The target is a bacterial DUF5619 domain-containing protein: MTQQNHIKIQVDDKNLDFIQAKDIAKQKAKTICADPMLLSWYQGKTGESYPKFECGSRDKPPWVVFAEARGGDLVIDINQGEFIFMYLSLP

The starting binder is an antibody Fv, heavy chain then light chain: VH: EVQLAESGGGLVQPGGSLRLSCAASGFTLSDNWMHWVRQVTGNGLEWVSTILESGSTYYSDSVKGRFTVSRENAKNALFLQINGLRAGDTAVYYCARDDDDPQSLLDLWGRGTLVTVSS VL: DIQMTQSPSSLSASLGDRVTITCRASQTIDSFLNWYQQKPGKAPKLLIYGASTLQIGVPSRFSGSGSGTDFTLTISSLQPEDFATYYCQQYKDILPLTFGQGTRLEIK

Modelled complex:
């Protein structure tokens, strides 16, 4: 059964950067599984993402398609899309 | 600057044991997934073992029950205890760092340490 | 498990040649493929990730292509330092790590 867990976090920090956001997301993901595997990410302010060159669909950006193709089941959304990290919960 | 260095290889008789070491410098080993990969002379690479950031461990079927991966965070070092050695375990053993953005890219390898199991 | 098969197992080539090495996966791995170069007595070195993206510091004469099950590493004009063994590695499945058996490129 494939079920994604979508976690929304609010961080009150006007100067939140990618490295800080990644650490926050990882710490939150670790409350859900012991070894979350980062599959993809997106930065809302810049439009930067990983991966950039995946073949996407009309309904989904490349970084979502990439993570889902690898079985991604955990999404950490910081500040309503300011930073989004997609993980696989390892069994 | 950023380096991995393996040691502890040597000549051993069948059924013997060795403890391989991998020292990391320029980065914190425990912040990364770390792998052991081996190579038989003239043959390809074979994944041996993995230790995840949490300390969870995984082994290939060919070594499961005989090999144990561990780390000592205070020493910034990775270890592989290799027991019950057979001729098929003769190989150069590498430690390798998994890239965490994203995982599954082995972006840093050591020079390897040779384990020879006498016949 | 996903099995990776490289061809040829070895080849001989001259300086300046265009060289092509292939890698086939037993099932689709989309573009989740890395290429490594290994020189004698040295550790493997990551060349290409995501099937076609060059790692920093890798000369532009190297290129990768393919998706699904069939992948190609190409060296456009062979240089002396390119004589090595080349390995592909899938990362569609996270563990076990699975490598091809290698392709040894020798001087003719």

The site takes in target K22, K26, K30, F66, A69 and R70 in helices; M37, L38, L39, W41, Y50 and L88 in strands; and A34, D35, P36, L90 and P91 in loops. Numbering runs sequentially along each chain, not by an antibody scheme. All structures and outcomes here are computed, not measured, with binding predicted from a model's score for the interface.

The starting design is the best design so far, and each mutant builds on whichever design holds that place. The model cannot position it reliably on the target, so its residues have no contacts we can trust.

The first mutant pairs heavy-chain E53D, which shortens an acid in CDR-H2, with heavy-chain S104P, which stiffens CDR-H3. Predicted affinity is lower. The placement stays uncertain, so contacts cannot tell us why.

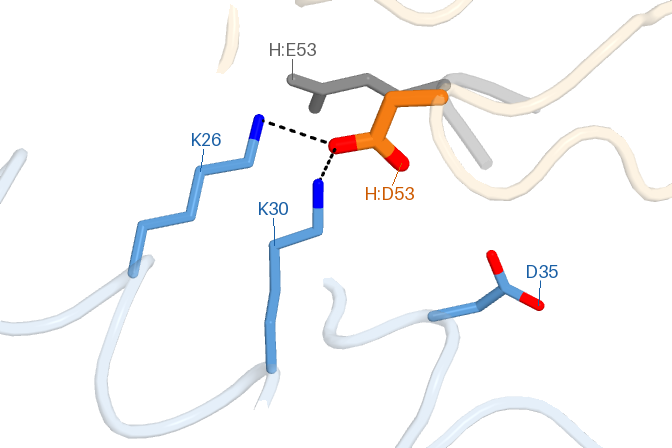
Heavy-chain E53D with target K26, K30 and D35; in close-ups the old side chain is gray, the new one orange and target residues blue. Throughout, dashed lines are the polar contacts of just the one model drawn; the text follows the consensus of the predictions, so the two can differ.

Next, heavy-chain S54I adds a branched hydrophobe to CDR-H2, while light-chain Y91N and I94M put an amide and a flexible hydrophobe in CDR-L3. This mutant is inferior by the score, and no dependable binding mode emerges.

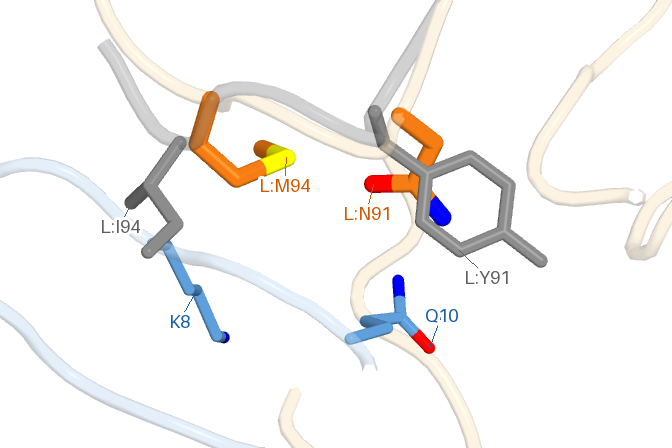
Light-chain I94M and Y91N with target K8 and Q10, the old binder overlaid on the new pose.

Heavy-chain D31I removes a charge from CDR-H1, heavy-chain S54N enlarges a polar residue, and light-chain F32L takes an aromatic ring out of CDR-L1. Together they give lower predicted affinity, again without interpretable contacts.

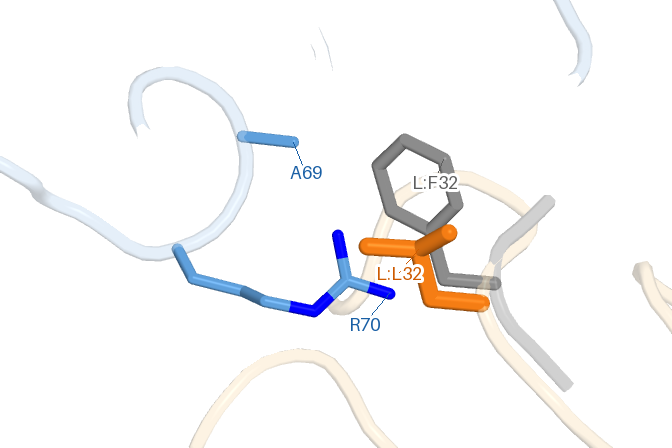
Light-chain F32L with target A69 and R70, the old binder overlaid on the new pose.

Heavy-chain D31T and W33K make CDR-H1 more positive and remove its tryptophan, alongside heavy-chain E53D. By the score, the result is inferior. Its position on the target is unresolved, so no single mutation can be blamed.

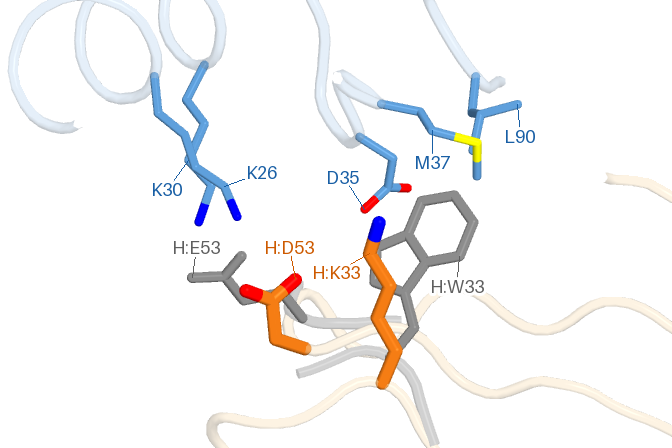
Heavy-chain E53D and W33K with target K26, K30, D35, M37 and L90.

Heavy-chain L52I moves a side-chain branch closer to the CDR-H2 backbone, and comes with light-chain F32L and Y91R, both replacing aromatics. Predicted affinity comes out lower, and the model still settles on no arrangement.

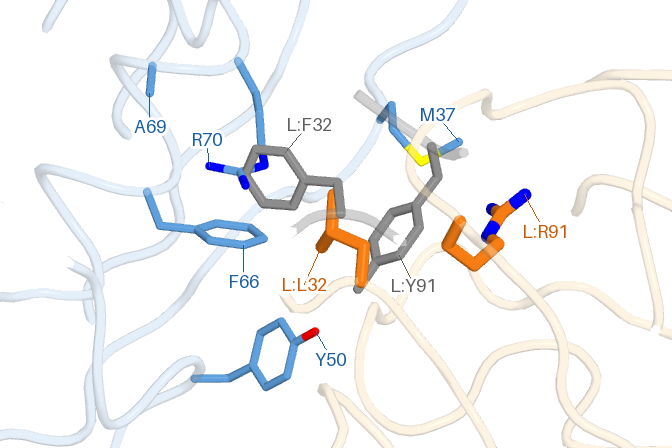
Light-chain F32L and Y91R with target M37, Y50, F66, A69 and R70.

Heavy-chain E53W and S54R add bulk and positive charge to CDR-H2, while light-chain Y91T shrinks a CDR-L3 residue. The combination is inferior by the score, with no trustworthy interface to inspect.

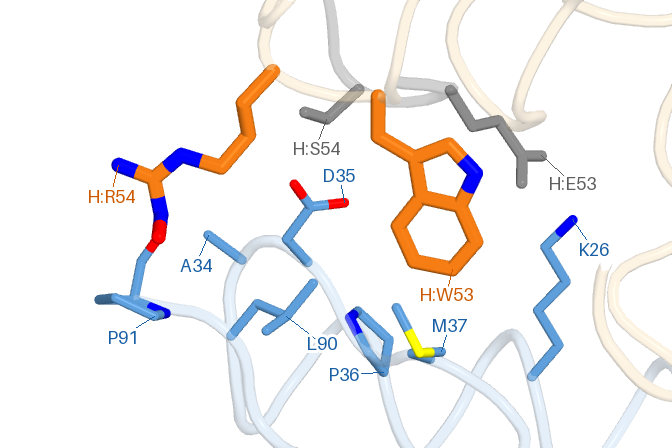
Heavy-chain E53W and S54R with target K26, A34, D35, P36, M37, L90 and P91.

Heavy-chain S54Y introduces a ring, and light-chain K92N removes a positive charge from CDR-L3. Here predicted affinity is lower, and the docking remains in doubt.

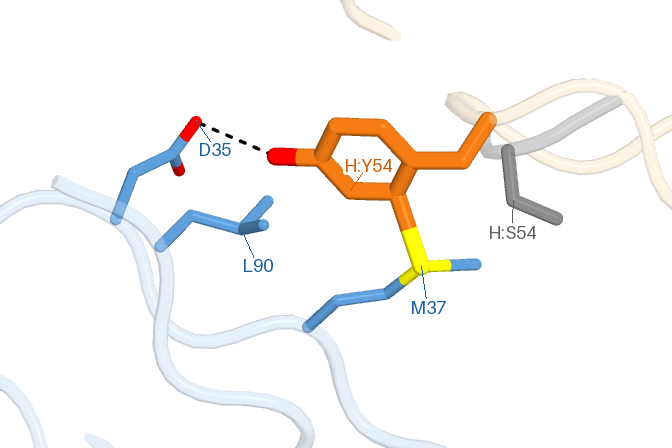
Heavy-chain S54Y with target D35, M37 and L90, the old binder overlaid on the new pose.

Heavy-chain L52F enlarges a CDR-H2 hydrophobe, while heavy-chain D101Q and P102R make CDR-H3 more positive and less rigid. The score marks this mutant as inferior, for reasons its uncertain placement cannot reveal.

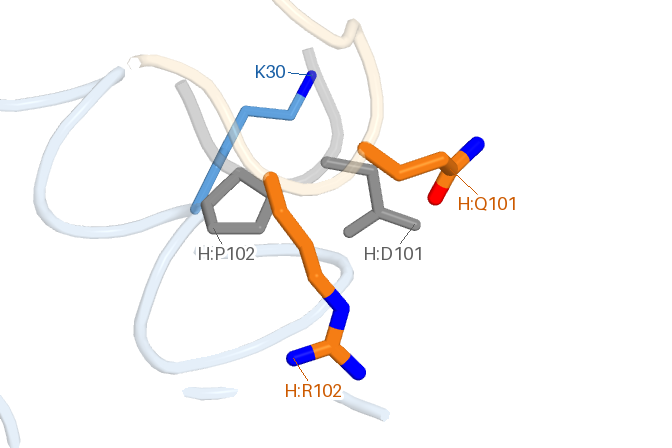
Heavy-chain P102R and D101Q with target K30, the old binder overlaid on the new pose.

Heavy-chain S56L and D101Y give CDR-H2 and CDR-H3 more hydrophobic surface, and light-chain Y91L swaps a ring for an aliphatic group. Lower predicted affinity follows, still without a credible pose.

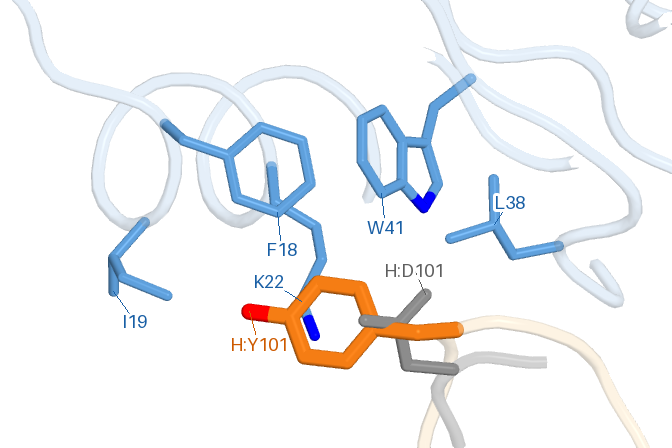
Heavy-chain D101Y with target F18, I19, K22, L38 and W41.

Heavy-chain E53R reverses a charge, heavy-chain D101E lengthens an acid, and light-chain D30W puts a large ring in CDR-L1. This set is inferior by the score and yields no reliable contacts. The starting design remains the best design so far.

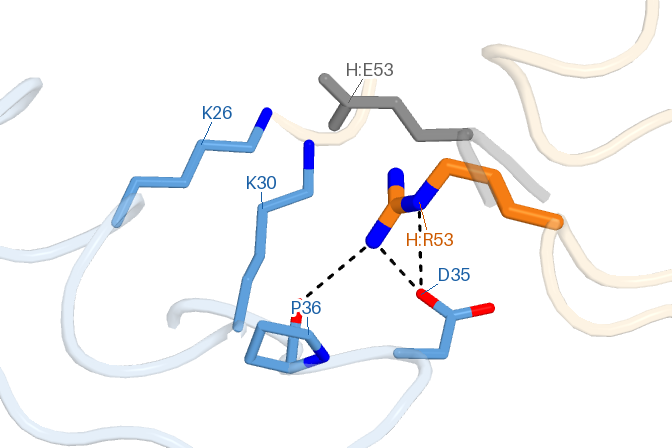
Heavy-chain E53R with target K26, K30, D35 and P36.

Heavy-chain L52G removes a CDR-H2 side chain altogether, and is paired with light-chain I94M; neither old residue has a known partner. Predicted affinity is much higher, and both mutations are carried forward in the new best design so far. The antibody now takes a definite position. Light-chain M94 rests against target M37 and L90, a hydrophobic patch suited to a pliable methionine, while heavy-chain G52 only grazes target D35.

A plausible reading is that losing the leucine lets the CDR-H2 backbone approach target D35, which would fit the results with bulky isoleucine and phenylalanine there. Light-chain I94M was not enough in its earlier combination, but neither mutation is tested alone.

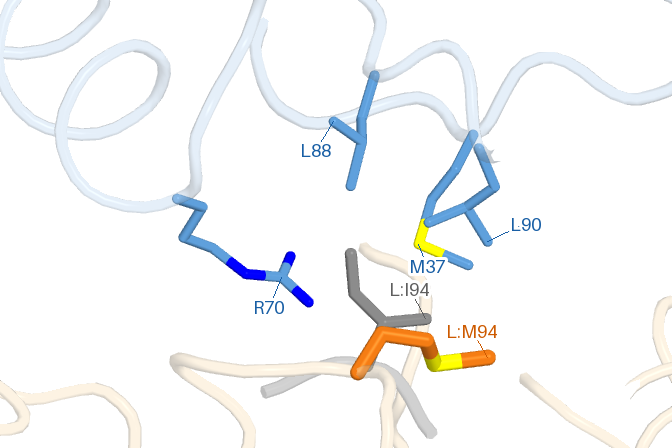
Light-chain I94M with target M37, R70, L88 and L90.

Heavy-chain E53N, heavy-chain L105P and light-chain Y91D come next. Heavy-chain E53 forms salt bridges with target K26 and K30, and its backbone hydrogen-bonds to target D35. Heavy-chain L105 has no persistent partner. Light-chain Y91 lies against target R70 and hydrogen-bonds to it through the backbone.

The mutant is superior by the score and becomes the best design so far, keeping all three mutations. Light-chain D91 retains the backbone bond and trades ring packing for a salt bridge with target R70. Heavy-chain N53 keeps only the bond to target D35, and heavy-chain P105 likewise has no persistent partner.

Nearby, heavy-chain S54 gains a hydrogen bond to target K30, heavy-chain D100 switches its salt bridge from target K22 to K26, and heavy-chain Q103 forms a backbone-to-backbone bond with target L38. Heavy-chain S104 loses its bond to target R70. The gain may reflect charge pairing at the arginine and a better-seated CDR-H3, with neighbors taking over the lysines, though the contributions cannot be separated.

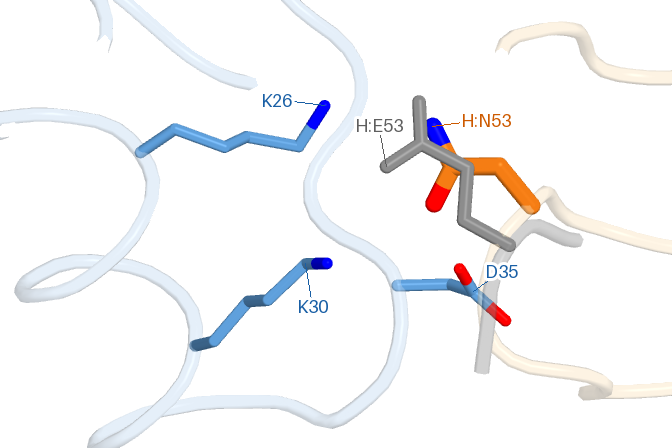
Heavy-chain E53N with target K26, K30 and D35.

Heavy-chain P102S and Q103P shift a proline along CDR-H3, and light-chain D91Y restores the tyrosine. Beforehand, heavy-chain P102 sits against target L38 and Y50. Heavy-chain Q103 touches target M37, pairs backbones with L38 and hydrogen-bonds to R70, which light-chain D91 also holds through its charge and backbone.

Predicted affinity is much lower, so these mutations are dropped. Heavy-chain S102 and P103 both contact just target Y50. Light-chain Y91 regains its packing and keeps the backbone bond, but the salt bridge is gone. Light-chain M94 also loses touch with target L88, while heavy-chain D100 regains its bridge to target K22. Proline has no backbone NH to donate, so it probably disrupts pairing with the target strand just as target R70 loses polar partners.

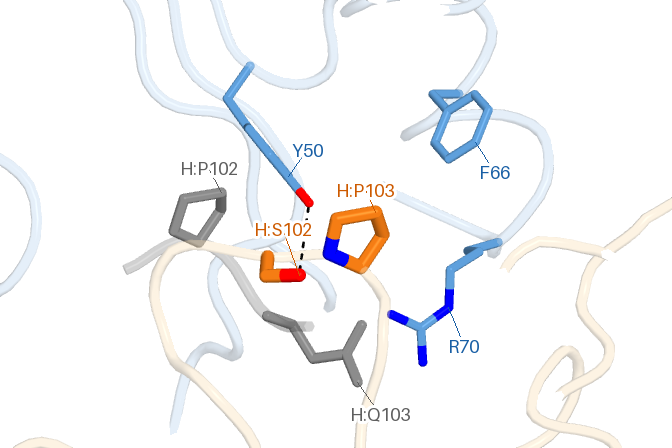
Heavy-chain Q103P and P102S with target Y50, F66 and R70, the old binder overlaid on the new pose.

Heavy-chain G52L and G55T give side chains to two CDR-H2 glycines. The former just brushes target D35, and the latter hydrogen-bonds to it through the backbone. By the score this mutant is far inferior, and it is set aside. The model can no longer place the antibody, even with light-chain M94 present. The side chains may crowd the approach to target D35 or prevent a turn that needs glycine; either mutation could be responsible.

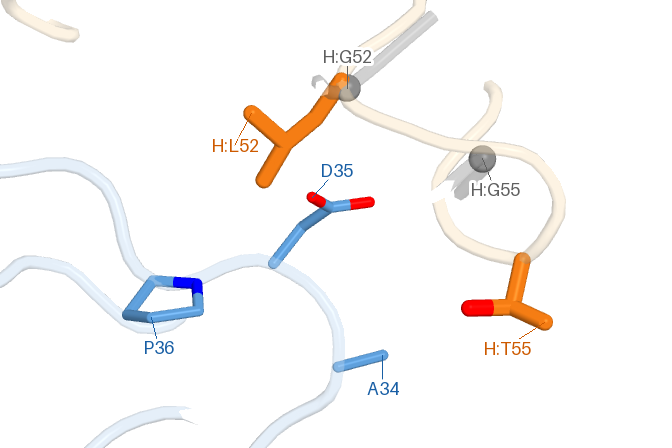
Heavy-chain G52L and G55T with target A34, D35 and P36, the mutant overlaid on the earlier design's pose.

Heavy-chain D100N is combined with light-chain F32L and L95T. Heavy-chain D100 forms a salt bridge with target K26 and a hydrogen bond to the backbone of target L38. Light-chain F32 covers target F66, A69 and R70, and light-chain L95 touches target L90. The result is much lower predicted affinity, and the defined pose disappears. Removing a charge while shrinking two hydrophobes probably weakens several anchors at once. Light-chain F32L is unfavorable in every combination tried, but is never isolated.

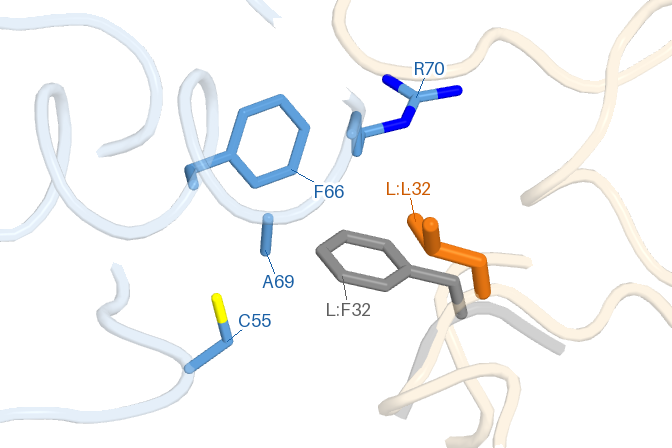
Light-chain F32L with target C55, F66, A69 and R70, the mutant overlaid on the earlier design's pose.

The best design overall carries heavy-chain L52G, E53N and L105P with light-chain Y91D and I94M. Its predicted affinity is much higher than at the start, though confidence in the interface is only moderate.

Its sequence is: VH: EVQLAESGGGLVQPGGSLRLSCAASGFTLSDNWMHWVRQVTGNGLEWVSTIGNSGSTYYSDSVKGRFTVSRENAKNALFLQINGLRAGDTAVYYCARDDDDPQSPLDLWGRGTLVTVSS VL: DIQMTQSPSSLSASLGDRVTITCRASQTIDSFLNWYQQKPGKAPKLLIYGASTLQIGVPSRFSGSGSGTDFTLTISSLQPEDFATYYCQQDKDMLPLTFGQGTRLEIK

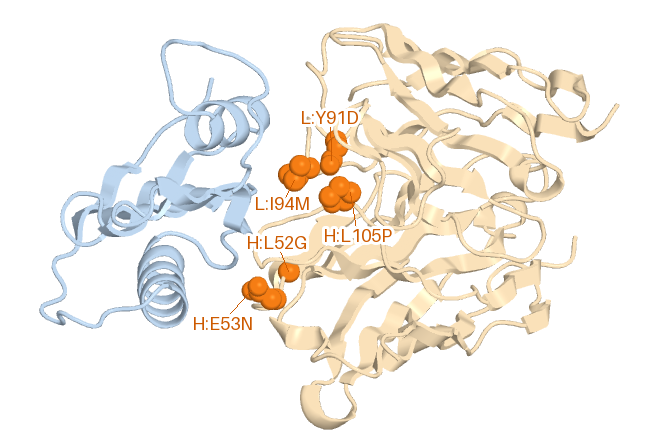
The whole final complex, with the target pale blue, the binder pale orange and side chains that differ from the start as orange spheres.

For this target, the predictions favor a compact CDR-H2 that surrounds target D35 with hydrogen bonds from the backbone of heavy-chain residues 53 to 56, with glycines at 52 and 55 and serines at 54 and 56. They favor acids facing the basic residues: heavy-chain D100 at target K26, heavy-chain D101 at target K22 and light-chain D91 at target R70. Heavy-chain P102 supplies packing against target L38 and Y50, beside a heavy-chain Q103 whose backbone can pair with the target strand.

The patch of target M37, L88 and L90 suits hydrophobic and aromatic side chains, here light-chain M94 and L95 and heavy-chain W33 and Y58. Light-chain F32 provides a ring against target F66, A69 and R70. With the caution that every mutation was tested in combination, the predictions argue against bulk at the CDR-H2 glycines, proline at heavy-chain 103, removing the acids that meet target K26 and R70, and shrinking the light-chain hydrophobes.